# Antibody variants against the bacterial UPF0235 protein C3F10_08020

A helical arginine dominates the site on the bacterial UPF0235 protein C3F10_08020, drawing contacts from both chains of the antibody Fv examined here. All structures and binding changes are computed, not measured in the laboratory.

Target: MARLSVRVTPRASRDSVEGFDADGTLRVRVTAAPADGAANAAVTKLLARTLDLPGRDIVLVSGATARQKVFEIPVELAEARTRVDAHRNR

Starting design: VH: QVQLVQSGAEVKKPGASVKVSCKGSGYTFTDYSIHWVRQAPGQRLEWIGEIQPRTGMTKYNQKFKGRVTLTVDISASTAYMELSSLRSEDTAVYYCARHFRGPGASALDIWGQGTLVTVSS VL: DVVMTQSPLSLPVTPGEPASISCRSSQSVQTSSGNNYLNWYLQKPGQSPQLLIYGASIRYSGVPDRFSGSGSGTDFTLKISRVEAEDVGVYYCMQNLFDSDTFGQGTKVEIK

Backbone model:
Amino acid sequence: MARLSVRVTPRASRDSVEGFDADGTLRVRVTAAPADGAANAAVTKLLARTLDLPGRDIVLVSGATARQKVFEIPVELAEARTRVDAHRNR
Amino acid sequence: QVQLVQSGAEVKKPGASVKVSCKGSGYTFTDYSIHWVRQAPGQRLEWIGEIQPRTGMTKYNQKFKGRVTLTVDISASTAYMELSSLRSEDTAVYYCARHFRGPGASALDIWGQGTLVTVSS
Amino acid sequence: DVVMTQSPLSLPVTPGEPASISCRSSQSVQTSSGNNYLNWYLQKPGQSPQLLIYGASIRYSGVPDRFSGSGSGTDFTLKISRVEAEDVGVYYCMQNLFDSDTFGQGTKVEIK
């Protein structure tokens, strides 16, 4: 289990993963409005697809109403980085 | 100790609704999703749906779409399953279960004791 | 839906002897990273299901080491190296890779 910090840009033109910034935060964009349920669901779905994990295994642990969020994921951060890089190279 | 304790048995008539509760204790309720699974007499286990308490995000088995609603009350550490428009074939034991996550794998590790719902005229 | 098919459906055993249960899925339950989202549960008579194995081969905490799981992709096996009287019940496989969990039919293990 690892904790993944995520910075969300809502109301973007498309759902996408932009990559990790220098402090280890993963930057993502979602088309969903910043309403609590819609943005959180969209980010969870995007992470599941990007990390090759079941969405049910990605749990929001902080930042439900904030753009800065923390998710608990069932892989180590090094593996998460590898999967993000692999996803972005497609 | 980690526990899920469910509400007691229910007897309902066709067309009614039932709401089963599932109270978690011994762990941080909002860190784990709750699943609902049923078992009709002599039948296999059948997944109904899941809810993530912190986000309210749900997934439902399409078989039950429109008839099942999953909710949580975080302050009470309690999940609820409501099933409407009951039919005799909805007679089953209904379980709640906690979604455990391990490295690259997951499962339903803690189960409630089950709630018998009987639908008869 | 992913269909989970168990075999056999009924398994009479003699205490002390091994037992083996097969589970096949209609679609791969393995991720491209190699993780298998396949679980085994035991439902003893009159009880709730209990987790035995997750990730195809990982024993849950407190599960005796006579239980082992193996397999990948679409083809999985649960083995009990020496069956004990307390092992009677219905064994279910379940996949949880997709947005909907699905269970096998169950294998009833009983002492003959």

Numbering is sequential along each chain. The arginine, target Arg56, initially forms salt bridges with heavy-chain Glu50 and light-chain Asp101. The light chain also meets target Asp52 and Pro54, while the heavy chain covers Asp57 and strands bearing Val59, Leu60, Val61 and Glu72. Each round modifies the incumbent, the best design so far.

## Round 1: heavy-chain Q52R

The Q52R variant, set against the starting design, is predicted to be a far weaker binder. Gln52 only grazes target Gly55, Arg56 and Ile58. The variant has no reliable pose, so crowding and repulsion near Arg56 remain conjectures.

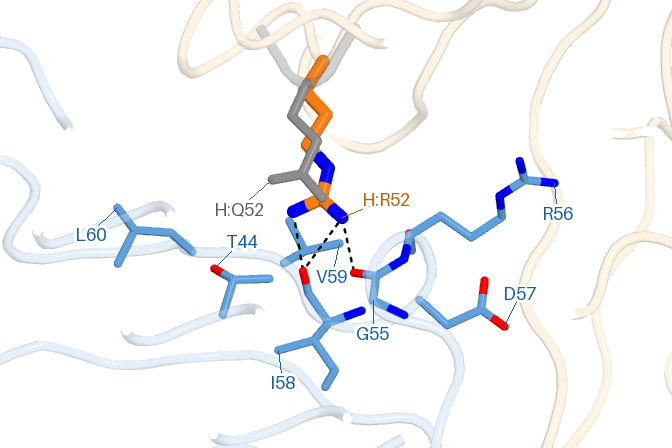
Heavy-chain Q52R near target Gly55, Arg56 and Ile58, with the old side chain gray, the new one orange and target residues blue. In every panel, a dashed line is a polar contact in that particular model; only those that persist from model to model count as bonds in the text.

## Round 2: heavy-chain R101S/light-chain Y37F

With R101S/Y37F, predicted binding suffers severely. In the incumbent, Arg101 lies against target Met1 and Val59, hydrogen-bonds to the Asp57 and Glu72 backbones and forms a salt bridge with Glu72, while Tyr37 rests on target Pro54. Serine lacks arginine's reach and charge, but the variant cannot be placed confidently, and neither swap is isolated.

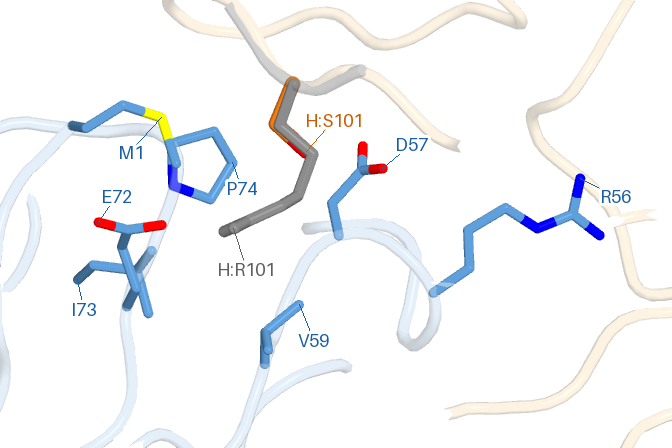
Heavy-chain R101S, overlaid on the earlier pose, near target Asp57, Val59 and Glu72.

## Round 3: heavy-chain H99Q/S106Y

Modelled binding of H99Q/S106Y is much weaker than the incumbent's. His99 and Ser106 both hydrogen-bond to target Asp57, and His99 also leans on Arg56. Tyrosine may be too large here, although without a dependable pose either swap could be responsible.

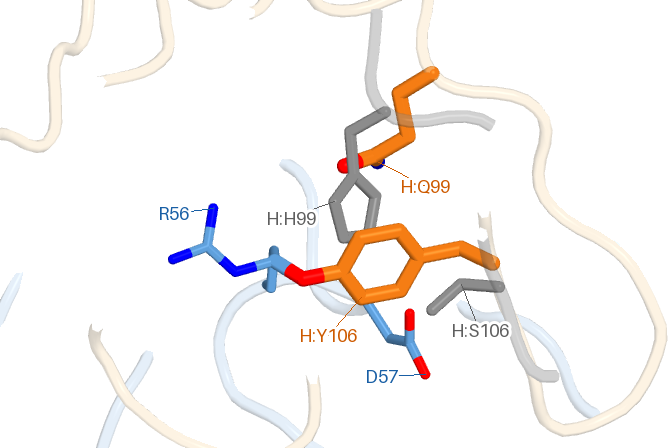
Heavy-chain H99Q/S106Y beside target Arg56 and Asp57.

## Round 4: light-chain S32N

S32N is predicted to stabilize binding and is carried forward. Asparagine keeps the backbone hydrogen bond to target Asp52 and trades serine's side-chain bond for packing against that residue. The larger amide may cover the aspartate better.

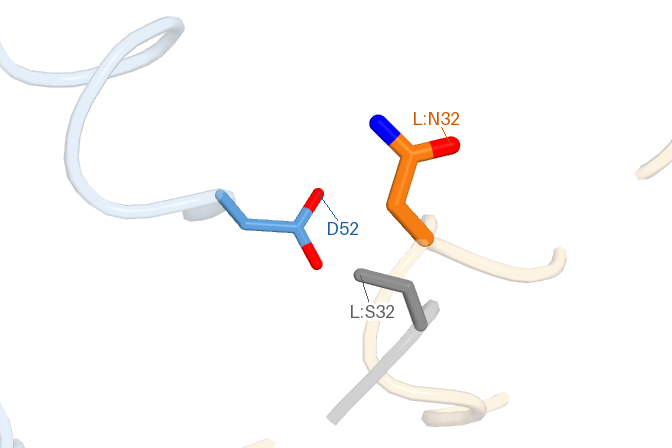
Light-chain S32N beside target Asp52.

## Round 5: heavy-chain R101Y

In the R101Y variant, the computed association is far weaker than in the incumbent. Tyrosine still touches target Asp57 and Val59 but gives up Met1, the Asp57 backbone bond and the Glu72 salt bridge. Hydrogen bonds gained elsewhere apparently cannot compensate.

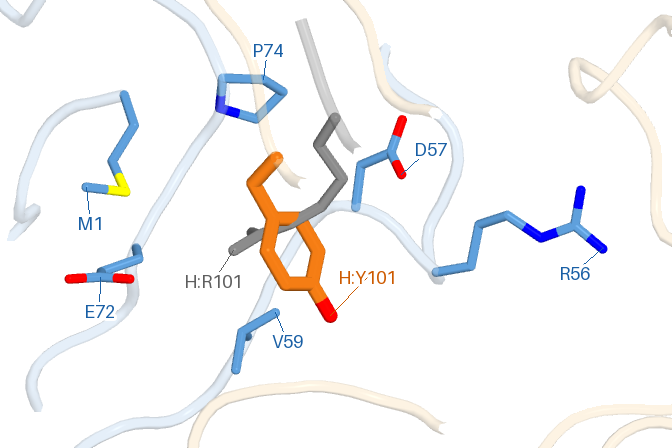
Heavy-chain R101Y among target Met1, Asp57, Val59 and Glu72.

## Round 6: light-chain Y37L/D101K

Y37L/D101K is expected to be a much poorer binder than the incumbent. It removes the ring on target Pro54 and reverses the charge paired with Arg56. Lost packing and repulsion are both plausible, but no trustworthy pose is available to distinguish them.

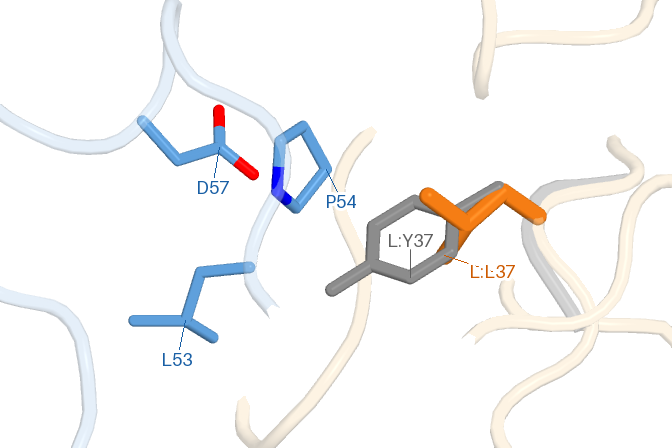
Light-chain Y37L, overlaid on the earlier pose, near target Leu53, Pro54 and Asp57.

## Round 7: heavy-chain T55V

With T55V, predicted binding improves, and the swap joins S32N in the incumbent. Valine retains the contact with target Leu60 and adds Ala64. Replacing threonine's hydroxyl with a methyl probably suits these nonpolar neighbours. Nearby, heavy-chain Gln52 and Met57 settle against target Val59 and Asn40, respectively.

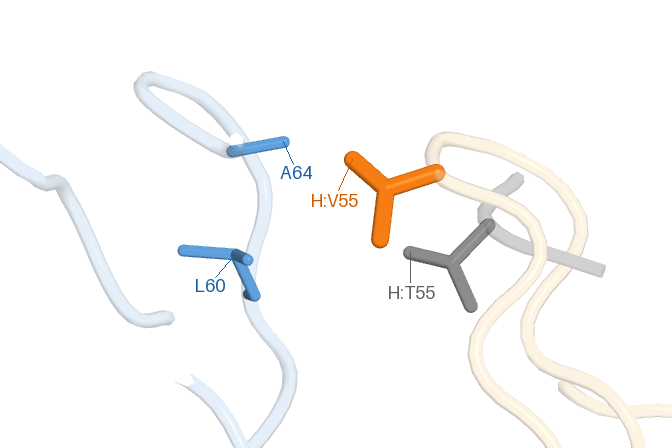
Heavy-chain T55V beside target Leu60 and Ala64.

## Round 8: heavy-chain S33R

Computed binding of S33R is weaker than the incumbent's. Serine has no persistent target contact, whereas arginine hydrogen-bonds to the backbone of target Gly55, Arg56 and Ile58. However, heavy-chain Val55 loses target Ala64. That loss, or the cost of packing a positive charge against Arg56, may outweigh the new bonds.

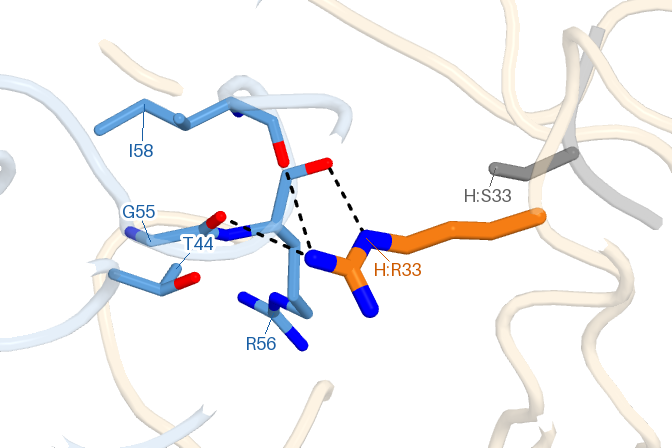
Heavy-chain S33R near target Gly55, Arg56 and Ile58.

## Round 9: heavy-chain R101K

R101K is predicted to be strongly destabilizing. Lysine preserves the salt bridge with target Glu72 but loses Val59 and the bonds to the Asp57 and Glu72 backbones. Heavy-chain Gln52 and Val55 also lose packing. Charge alone seems insufficient without arginine's flat, hydrogen-bonding guanidinium group.

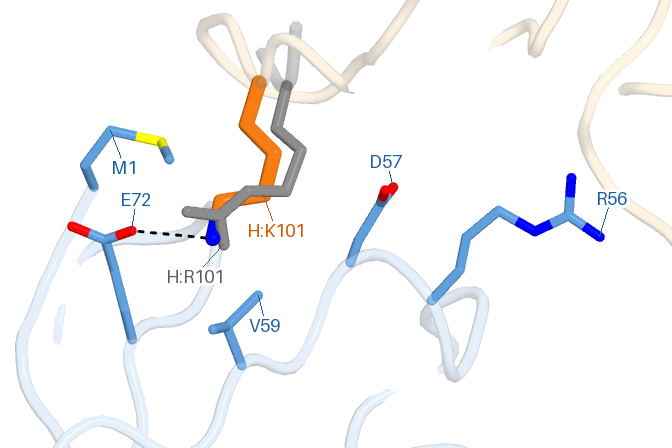
Heavy-chain R101K among target Asp57, Val59 and Glu72.

## Round 10: heavy-chain H99R/light-chain Y37T

In H99R/Y37T, the modelled hold on the target is far weaker. Arg99 gains a salt bridge with target Asp57 but brings its charge close to Arg56, and Thr37 scarcely reaches target Pro54. Heavy-chain Arg101 also loses its bond to the target Glu72 backbone. The cost cannot be assigned to either swap alone.

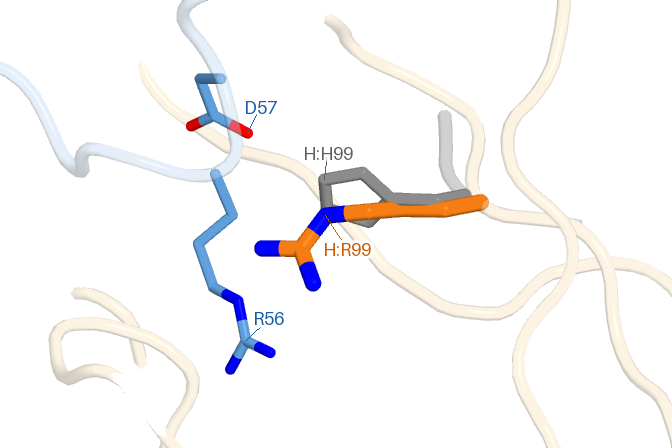
Heavy-chain H99R beside target Arg56 and Asp57.

## Round 11: heavy-chain M57Y

Set against the incumbent, M57Y is a weaker predicted binder. Tyrosine keeps target Asn40 and adds a hydrogen bond to the Gly37 backbone, but leaves Leu60, while heavy-chain Val55 loses target Ala64. Flexible methionine may fit this surface better than a rigid ring.

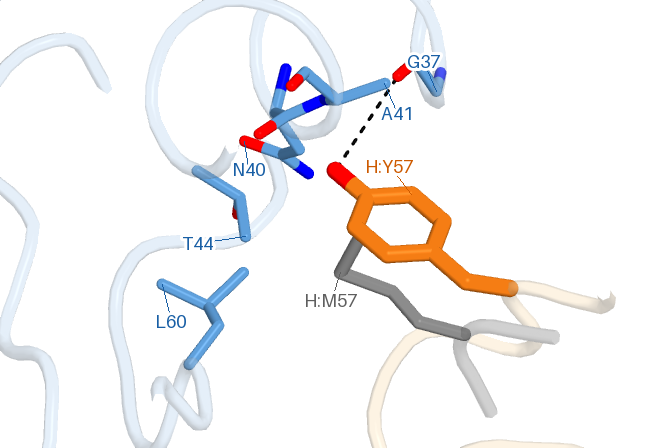
Heavy-chain M57Y near target Gly37, Asn40 and Leu60.

## Round 12: light-chain S33D

With S33D, computed binding suffers greatly. Serine hydrogen-bonds to target Asp52 through both backbone and side chain. Aspartate forfeits those bonds and sets like charges together, a penalty that its new salt bridge with target Arg83 appears unable to repay.

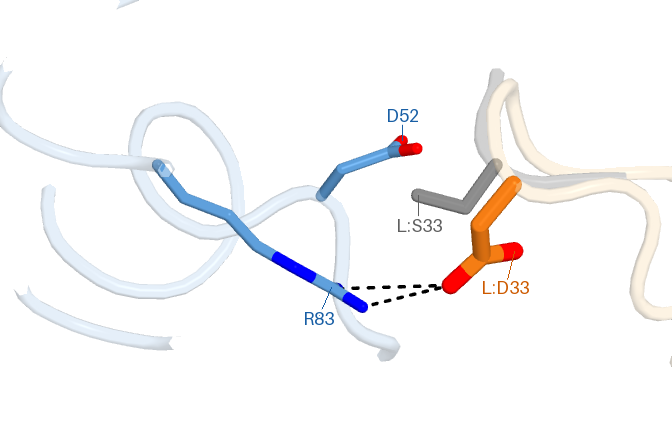
Light-chain S33D with target Asp52 and Arg83.

## Round 13: heavy-chain Q52V

Predicted binding of Q52V falls below the incumbent's. Both side chains contact target Val59, so the cause may lie with neighbours. Despite some new packing around the loop, heavy-chain Val55 leaves target Leu60 and Ala64, and heavy-chain Arg54 leaves target Val61.

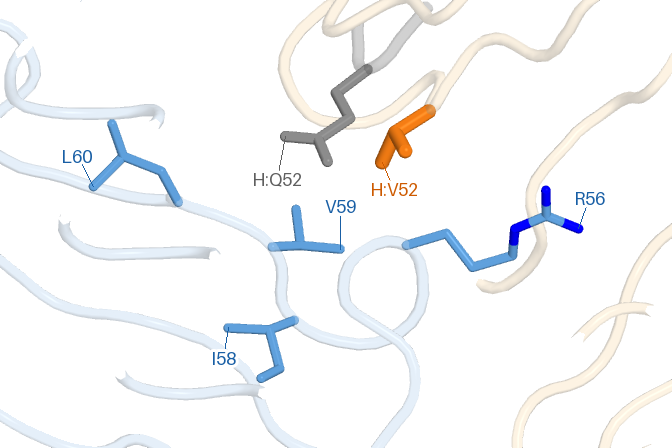
Heavy-chain Q52V near target Ile58, Val59 and Leu60.

## Round 14: heavy-chain G102L/light-chain D101V

G102L/D101V is predicted to stabilize binding, and both swaps are kept. Leu102, like glycine, only brushes target Pro74. Val101 surrenders the salt bridge with target Arg56, while the backbone of light-chain Asn96 gains a hydrogen bond to that arginine. These contacts do not clearly explain the gain, and neither swap can claim it alone.

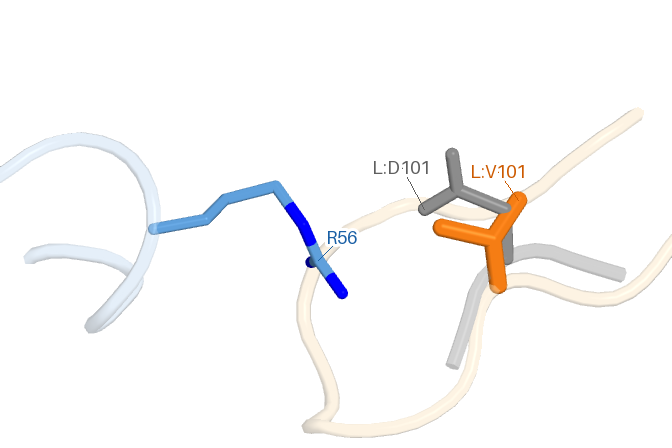
Light-chain D101V beside target Arg56.

## Round 15: heavy-chain L102W

In L102W, the modelled association is about as strong as in the incumbent, which stays. Tryptophan, like leucine, hardly meets target Pro74, suggesting that extra bulk has little to engage.

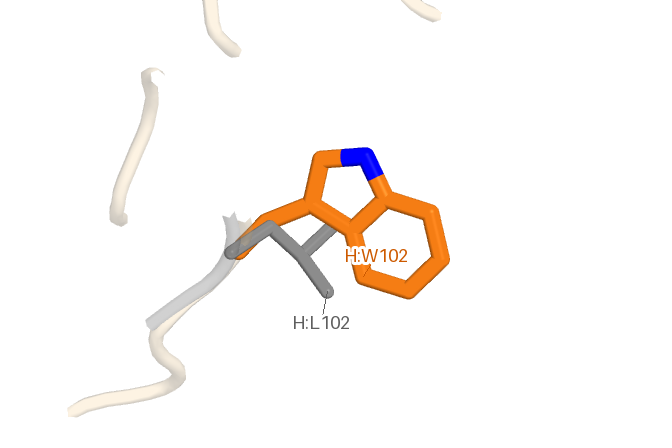
Heavy-chain L102W, with no target residue near enough to draw.

## Round 16: heavy-chain E50Y

E50Y is predicted to be a roughly equivalent binder, so Glu50 remains. Tyrosine lies against target Arg56 without the salt bridge. Hydrogen bonds gained from heavy-chain Gln52 to the target Leu60 backbone, and from heavy-chain His99 to target Asp57, may offset the loss.

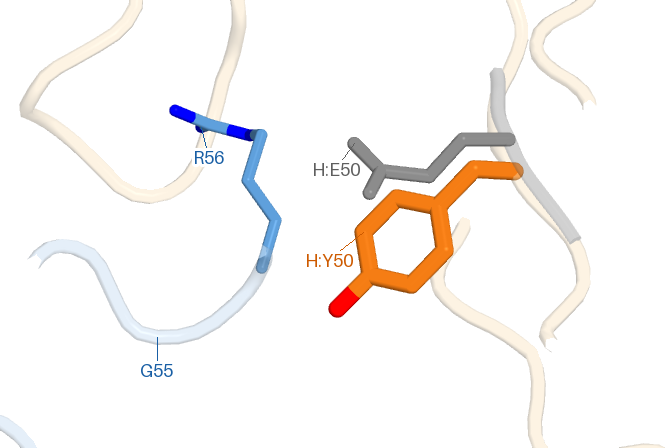
Heavy-chain E50Y beside target Gly55 and Arg56.

## The final design and what the target favors

The best design, from round 14, combines heavy-chain T55V/G102L with light-chain S32N/D101V. It is predicted to bind far better than the start, with a confidently modelled interface.

Final design: VH: QVQLVQSGAEVKKPGASVKVSCKGSGYTFTDYSIHWVRQAPGQRLEWIGEIQPRVGMTKYNQKFKGRVTLTVDISASTAYMELSSLRSEDTAVYYCARHFRLPGASALDIWGQGTLVTVSS VL: DVVMTQSPLSLPVTPGEPASISCRSSQSVQTNSGNNYLNWYLQKPGQSPQLLIYGASIRYSGVPDRFSGSGSGTDFTLKISRVEAEDVGVYYCMQNLFDSVTFGQGTKVEIK

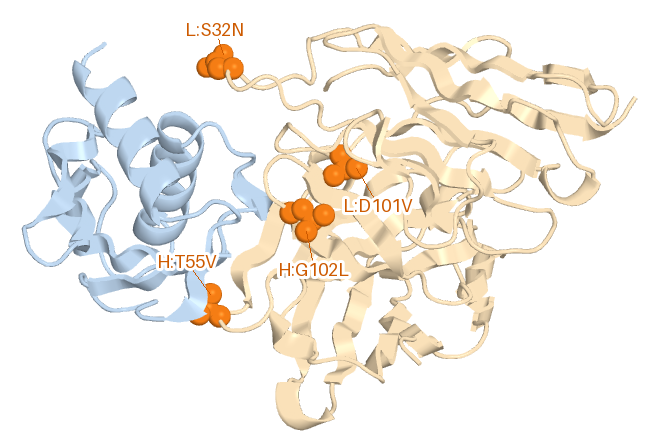
The final complex, with the target pale blue, the binder pale orange and side chains that differ from the start as orange spheres.

The predictions most clearly favor arginine at heavy-chain 101, where it joins a salt bridge to target Glu72 with hydrogen bonds to the target backbone. Along target Val59, Leu60 and Ala64, they favor heavy-chain Gln52 beside compact, nonpolar Val55 and flexible Met57. Target Asp52 is best met by neutral polar residues, light-chain Asn32 and Ser33.

Target Arg56 is held by heavy-chain Glu50 and His99 and by the backbones of light-chain Asn96, Phe98 and Asp99, and its salt bridges appear replaceable. Heavy-chain His99 and Ser106 and light-chain Tyr37 seem worth retaining, though the evidence comes only from paired swaps.

The predictions discourage an acid facing target Asp52, added positive charge around Arg56, and swaps that gain contacts at the expense of the packing on Leu60 and Ala64.